The target is the stress-response A/B barrel domain-containing protein from Serpula lacrymans var. lacrymans.

Target sequence: MTIHHIVLYKLLPEATEENLESIKNEVRLLGVKIPQIKEVKVGHSIFNPLGQGFDDGVIFVFDNEDDLNAYRVHEAHISYQQFSGPYLKDKLIFDIEVDD

Starting minibinder sequence: LEEAFREIQAITRRYVPKYRGKSEAEIERLAREQAREIQRVKNRDPEHELKQFRYEVLLFIVRALAAGGGLSEKRRTRIVLLLMRNMGWDDLI

Co-folded model of the target and the binder:
């Protein structure tokens, strides 16, 4: 059983392609900085006609809920949110448990 | 420890073309300059300034709990989660 932490985000109009790539790089680095993250899945959005205006997303995988909670309050995660916040209009977070 | 540092550098160079060939310190400097440019455009947005203040408070709490010693990471995590819930700041985590 693993937890998949799904984060979708909307970019502000001011955000550039360089800003987006910086965000994705920082997200990849979270997977190295935070030992509780089992896997980080970073890509780019494809055609999403039912995506409700979200521009992109990321999936974090955790072994259990305790690891997810440690990530939520981890200094690196909080600093990442401060870094990325100026570029983001909105986020949707939805966590699921997967039988694997 | 040194392996984790090298991995961070490799990831940054591989996936961020603007940062290709740059040291970790230089990459961080460039990223901060870029974030500051966006932040200056938003300096007159009171909601944005309040949210940044809330993040600074959260970081202070996390760092203070870690520096105090004597608490496991699991217990510090629980304390922070409870504090954020009670303050109505769950949106930060």

All structures and binding effects described here are computer predictions, not experimental measurements.

The binder's tail ends in Leu92 and Ile93, whose backbones hydrogen-bond to target Gln81 and Arg72, respectively. What do Leu92Lys and Ile93Asn do? Predicted affinity falls sharply, and the binder cannot be placed reliably. Backbone bonds need no particular side chain, but these hydrophobic residues may help position the tail. The starting design remains the parent sequence.

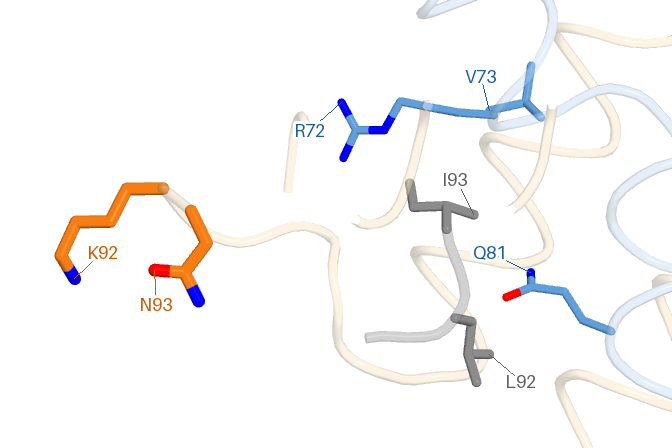
Leu92Lys and Ile93Asn, laid onto the earlier pose near target Arg72, Val73 and Gln81, with old side chains gray, new ones orange and target residues blue. Each close-up shows one of several predicted models, with close polar atoms joined by dashes; the text goes by what most predictions agree on, which may be fewer bonds.

What about Tyr19Phe, Leu30Tyr, Thr77Ile and Ile93Gln? Binder Thr77, in helix 4, rests against target Asn69, Ala70 and Val73, and Ile93 against target Arg72; the other two make no lasting contact. The variant ranks worse and is dropped. Its placement is uncertain, so contacts cannot explain the loss.

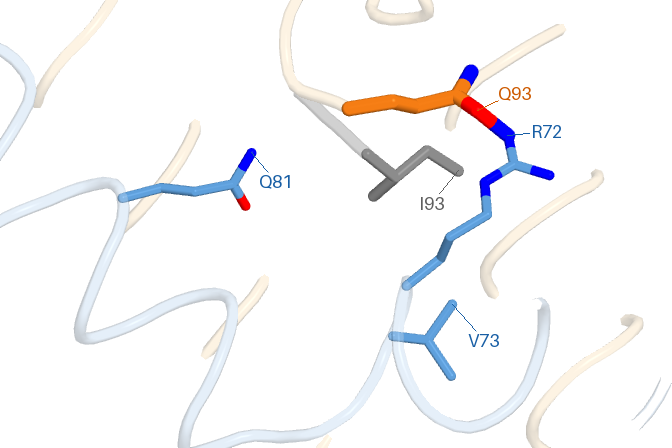
Ile93Gln with target Arg72, Val73 and Gln81.

Binder Ile38, in helix 2, touches target Tyr87, Gly68 has no steady partner, and Leu81, in helix 4, meets target Asn69 and Val73. How do Ile38Thr, Gly68Leu and Leu81Met fare? Predicted affinity rises, and this becomes the parent sequence. The binder shifts, and its Ile93 loses the backbone bond. Of the new residues, only Met81 touches the target steadily, at Asn69. Flexible methionine may fit more easily, though no substitution is tested alone.

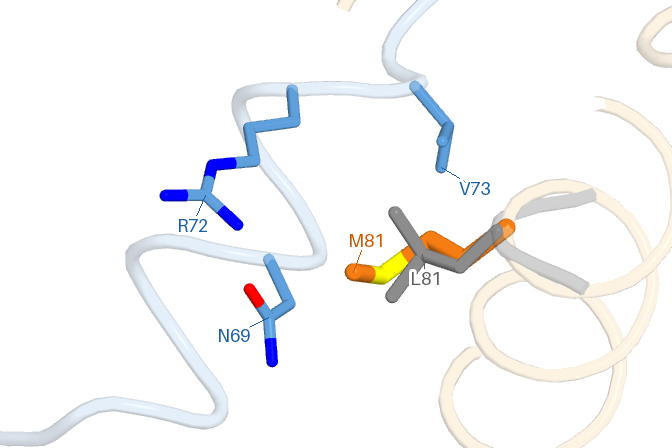
Leu81Met with target Asn69, Arg72 and Val73.

Binder Lys74, in helix 4, forms a salt bridge with target Asp66, while Ile93 now lies against target Arg72 and Val73. What follows from Lys74Leu and Ile93Arg? The pair is expected to help, and both are kept. Leu74 packs against Asp66, and Arg93 against Arg72 despite their like charges. The binder moves again, its Thr38 gaining contact with target Pro86 and Tyr87, and its Lys42 with Pro86. Better packing may outweigh an exposed salt bridge, which water weakens.

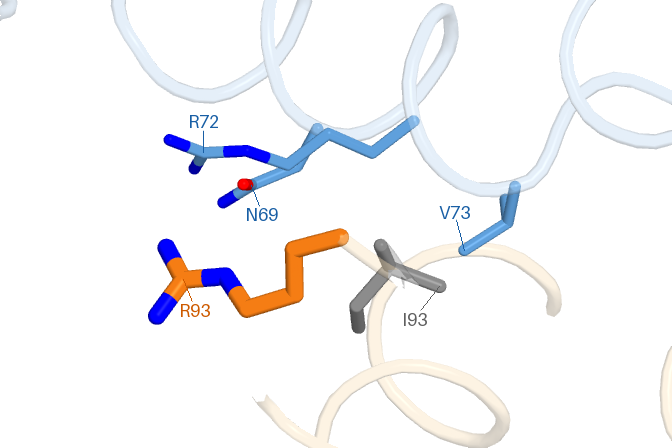
Ile93Arg with target Asn69, Arg72 and Val73.

The next round combines Lys18Phe, Tyr55Arg, Arg63Leu and Arg93Met. Lys18 grazes target Glu18 and Ser22, and Arg93 adjoins target Arg72. In helix 3, Tyr55 covers target Ile78, Gln81 and Gln82, and Arg63 pairs with target Glu75. How does the variant rank? Far worse, with no dependable binding position, so the parent sequence stays. Losing both an aromatic ring and a charge pair is a plausible cause.

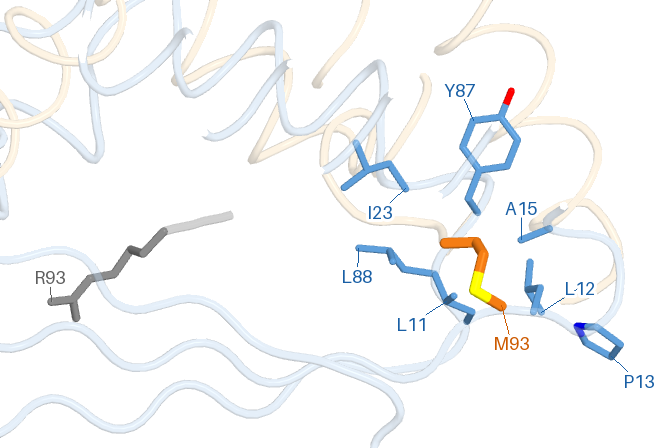
Arg93Met, laid onto the earlier pose, near target Leu11, Pro13, Tyr87 and Leu88.

Binder Gln34 and Thr38, in helix 2, hydrogen-bond to target Tyr87, and Thr38 also touches target Pro86; the loop residues Asp45 and Asp90 have no regular partners. What comes of Gln34His, Thr38Ile, Asp45Pro and Asp90Asn? Predicted affinity increases greatly, giving a new parent sequence. The pose shifts, and none of the new residues holds the target. Binder Lys42 and His48 leave Pro86, and Gln52 loses its hydrogen bond to target Gln82. Contacts do not explain the gain; a stiffer loop or less negative charge facing an acidic target might contribute.

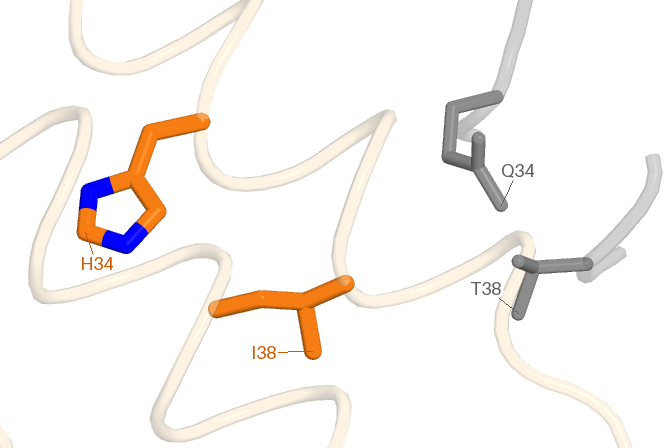
Gln34His and Thr38Ile, with the old binder laid onto the new pose and no target residue close enough to draw.

What happens with Val62Ile and Arg93Ser? Binder Val62, in helix 3, only brushes target Val73, Glu75 and Ile78, and Arg93 lies along target Arg72. The variant ranks far worse and is discarded. Ile62 packs against Val73, and Ser93 hydrogen-bonds to target His5, His77, Gln81 and Lys91, but binder Leu92 loses its bond to Gln81. The new bonds may not repay the cost of rearranging the tail and shedding water.

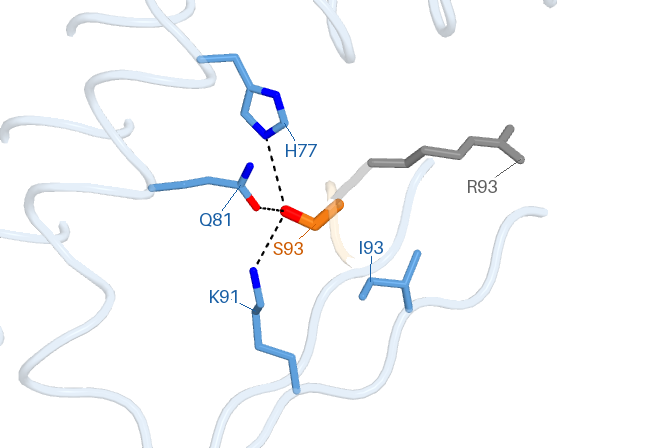
Arg93Ser, with the old binder laid onto the new pose, near target His77, Gln81, Lys91 and Ile93.

Binder Tyr55 covers target Ile78, Gln81 and Gln82, Leu58 skims Ile78, and Leu92 bonds to Gln81. Are Tyr55Met, Leu58Phe and Leu92Phe expected to help or hurt? They are expected to hurt badly, and are not kept. No clear pose emerges. Although all three remain hydrophobic, their shapes may fit poorly.

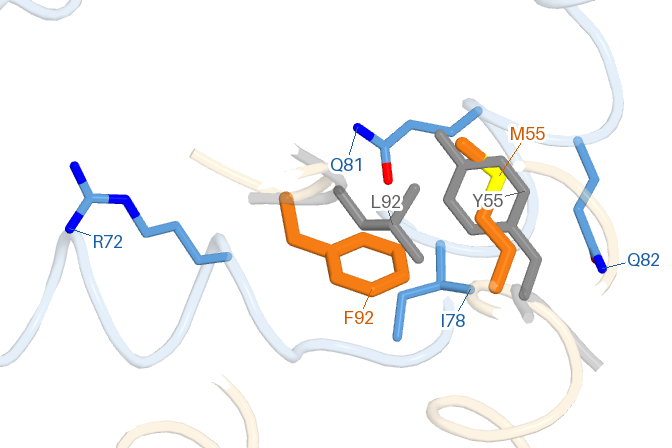
Tyr55Met and Leu92Phe with target Arg72, Ile78, Gln81 and Gln82.

Where do Leu74Lys and Thr77Tyr lead, given that binder Leu74 touches target Asp66 and Thr77 sits against target Asn69, Ala70 and Val73? Predicted affinity decreases steeply, leaving the parent sequence in place. Lys74 restores the salt bridge, but Tyr77 lacks the Asn69 contact, and binder Glu73 loses its hydrogen bond to target Gln36. The large ring may push helix 4 out of position.

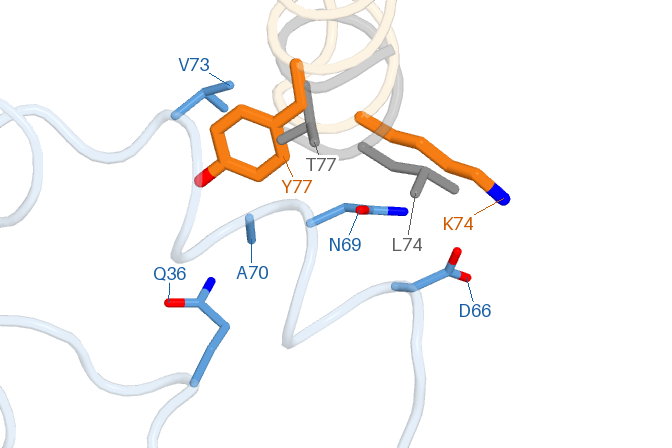
Leu74Lys and Thr77Tyr with target Gln36, Asp66, Asn69, Ala70 and Val73.

What if Leu74Met and Leu92Phe replace the leucines that meet target Asp66 and Gln81? This round ranks far worse and is set aside. Both new residues make only faint contact with those partners, and binder Arg93 stops packing against target Arg72. Leucine's compact, branched shape may suit one or both sites better.

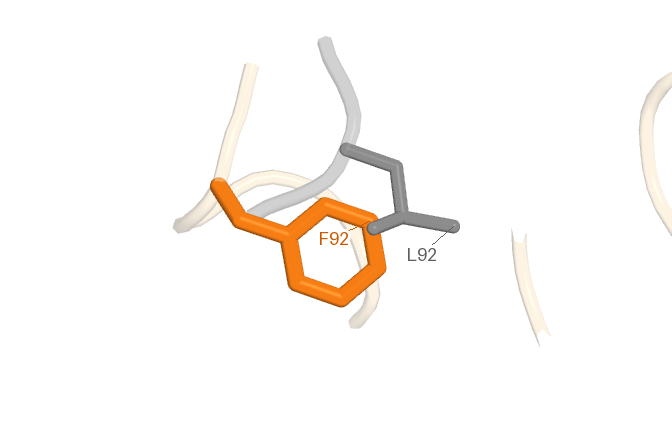
Leu92Phe, with no target residue close enough to draw.

Binder Glu56, in helix 3, hydrogen-bonds to target Gln82, and Glu73, in helix 4, to target Gln36. What is the effect of Glu56Arg and Glu73Ile? Predicted affinity falls a long way, the pose becomes uncertain, and neither is retained. Neither new side chain can accept a hydrogen bond from glutamine, which may explain the loss.

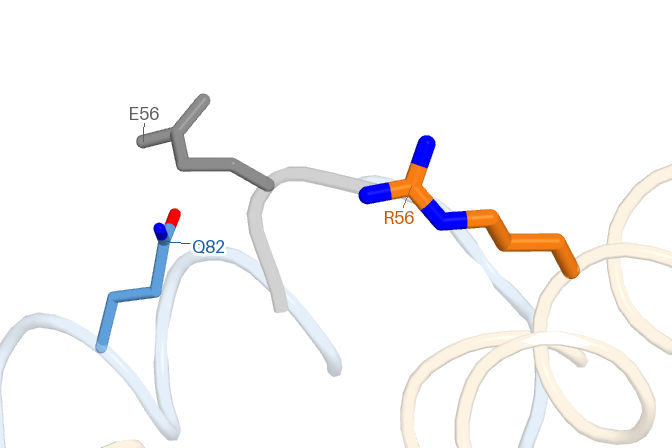
Glu56Arg, laid onto the earlier pose, with target Gln82.

How do Val62Trp and Arg93His compare with the valine skirting target Val73, Glu75 and Ile78 and the arginine beside target Arg72? They rank far worse and are dropped, with no trustworthy placement. Tryptophan may crowd the interface, or histidine may poorly replace arginine's long chain.

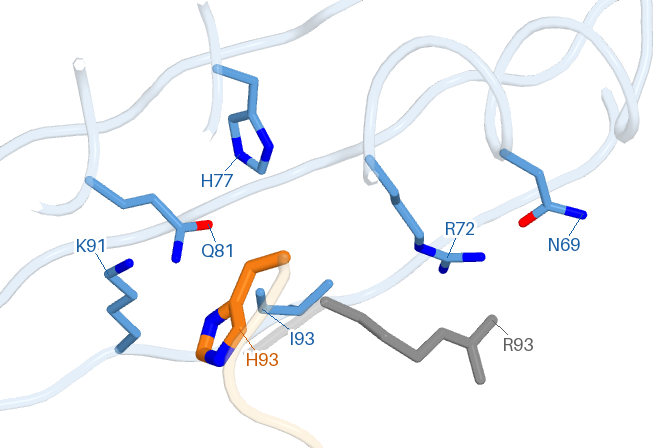
Arg93His with target Asn69, Arg72, His77, Gln81, Lys91 and Ile93.

Binder Tyr55 and Leu59, a helical turn apart, share target Ile78; Tyr55 also reaches target Gln81 and Gln82, and Leu59 target Glu75. What do Tyr55Trp and Leu59Trp bring? A large decrease in predicted affinity, so the parent sequence stands. The complex is poorly defined, perhaps because two bulky rings cannot share this patch.

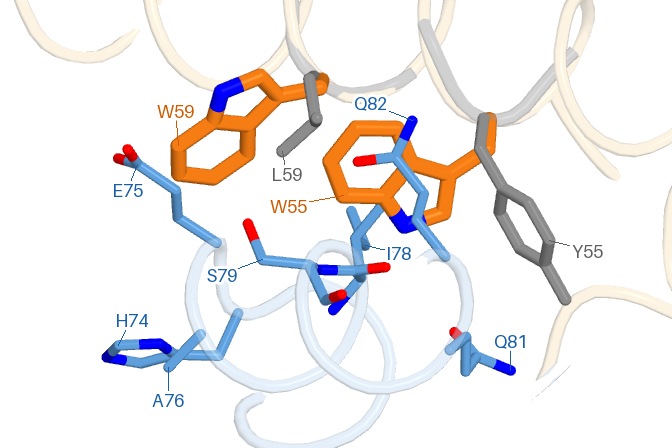
Tyr55Trp and Leu59Trp, laid onto the earlier pose, near target Glu75, Ile78, Gln81 and Gln82.

And Tyr55Ala with Arg93Gln, replacing the ring over target Ile78, Gln81 and Gln82 and the arginine against target Arg72? The pair is expected to hurt considerably and is abandoned. Ala55 touches only Gln82, and Gln93 makes a backbone bond to target His5. Binder Glu56 and Leu92 lose their hydrogen bonds, suggesting that the ring, the arginine or both support neighboring contacts.

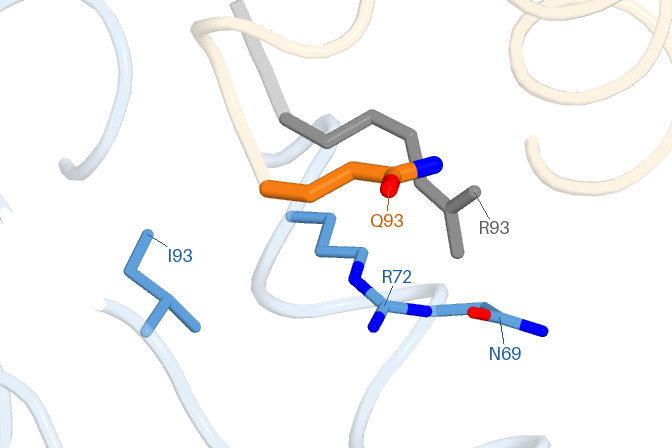
Arg93Gln with target Asn69, Arg72 and Ile93.

Binder Arg63 forms a salt bridge with target Glu75, and Met81 now spans target Asn69, Arg72 and Val73. How does a round of Arg63Ile and Met81Ile turn out? It ranks far worse, without a convincing pose, and is not adopted. Isoleucine offers neither arginine's charge nor methionine's reach, and either loss could matter.

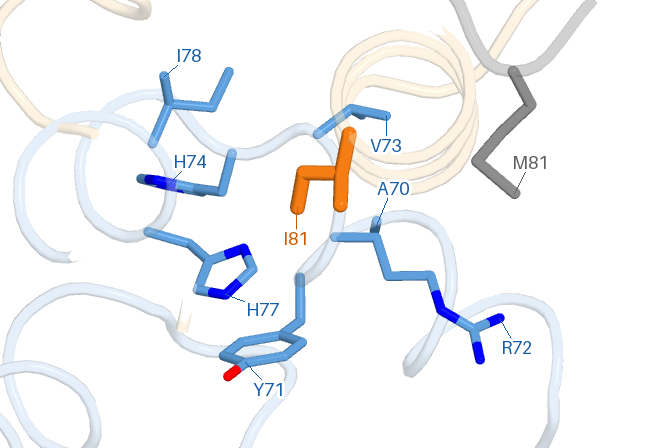
Met81Ile, laid onto the earlier pose, near target Ala70, Arg72, Val73 and His77.

What about Leu59Asn, Arg63His, Met81Asp and Leu92His? The old residues meet target Glu75 and Ile78 from helix 3, Asn69, Arg72 and Val73 from helix 4, and Gln81 from the tail. Predicted affinity falls heavily, and the parent sequence is unchanged. The binder finds no settled position, plausibly because polar groups replace much of its hydrophobic face.

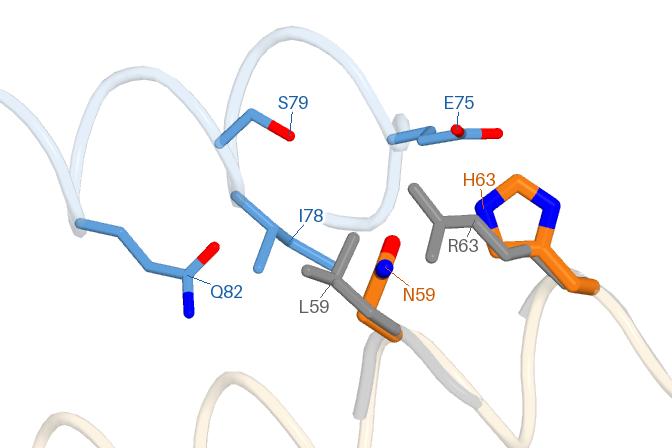
Leu59Asn and Arg63His, laid onto the earlier pose, with target Glu75, Ile78, Ser79 and Gln82.

With binder Leu59 against target Glu75 and Ile78, and Arg93 against target Arg72, what do Leu59Phe and Arg93Ser do? The variant ranks far worse and is rejected. Phe59 extends its contacts to target Ser79 and Gln82, while Ser93 trades Arg72 for a backbone bond to target Gln81. Both Ser93 variants fare poorly, hinting that arginine matters, though neither isolates it.

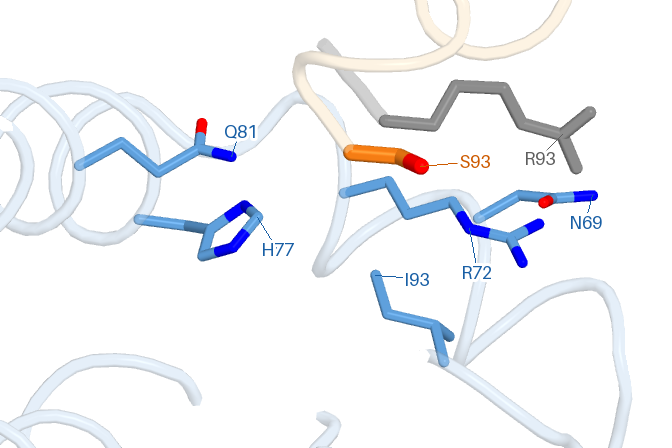
Arg93Ser with target Asn69, Arg72, His77, Gln81 and Ile93.

Binder Gln52 touches target Gln82, Leu58 and Leu59 flank target Ile78, and Met81 meets target Asn69, Arg72 and Val73. What results from Gln52Phe, Leu58Arg, Leu59Glu and Met81Val? Predicted affinity decreases markedly, no reliable pose remains, and the parent sequence stays. Charges may be unwelcome beside Ile78, and Glu59 could repel target Glu75.

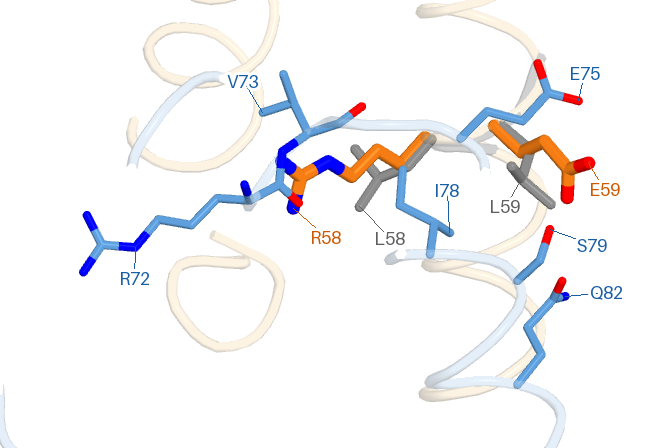
Leu58Arg and Leu59Glu, laid onto the earlier pose, near target Val73, Glu75, Ile78 and Gln82.

The best design comes from round six and carries Gln34His, Asp45Pro, Gly68Leu, Lys74Leu, Leu81Met, Asp90Asn and Ile93Arg, with Ile38 restored. It ranks far better than the start, and its interface is predicted with confidence.

Final sequence: LEEAFREIQAITRRYVPKYRGKSEAEIERLAREHAREIQRVKNRPPEHELKQFRYEVLLFIVRALAALGGLSELRRTRIVMLLMRNMGWNDLR

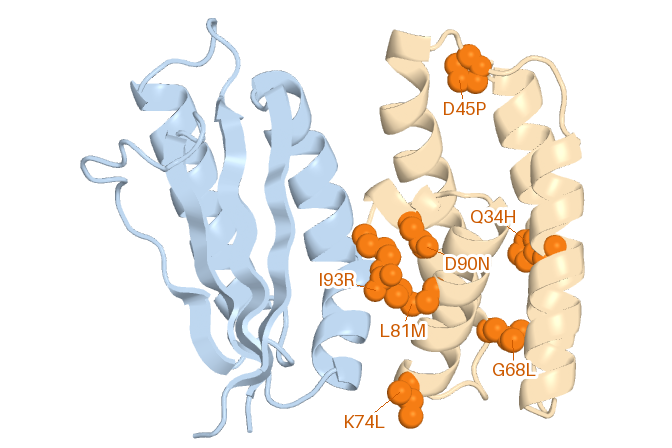
The final complex, with the target pale blue, the binder pale orange and side chains that differ from the start as orange spheres.

The predictions favor a binder that covers the target's helical surface from Asp66 to Gln82, though grouped substitutions leave individual preferences tentative. On helix 3, they favor aromatic Tyr55 and medium-sized, hydrophobic Leu59 over target Ile78, polar Gln52 and Glu56 at target Gln82, and positive Arg63 opposite target Glu75. On helix 4, they favor Glu73 as a hydrogen-bond acceptor for target Gln36, Leu74 against target Asp66, and small Thr77, compact Val80 and flexible Met81 around target Val73. In the tail, they favor Leu92, bonded through its backbone to target Gln81, and long Arg93 along target Arg72. They disfavor bulkier rings on the contact helices, polar replacements for the hydrophobic contacts, removal of the Glu75 charge pair, and extra hydrogen bonds gained by displacing the tail.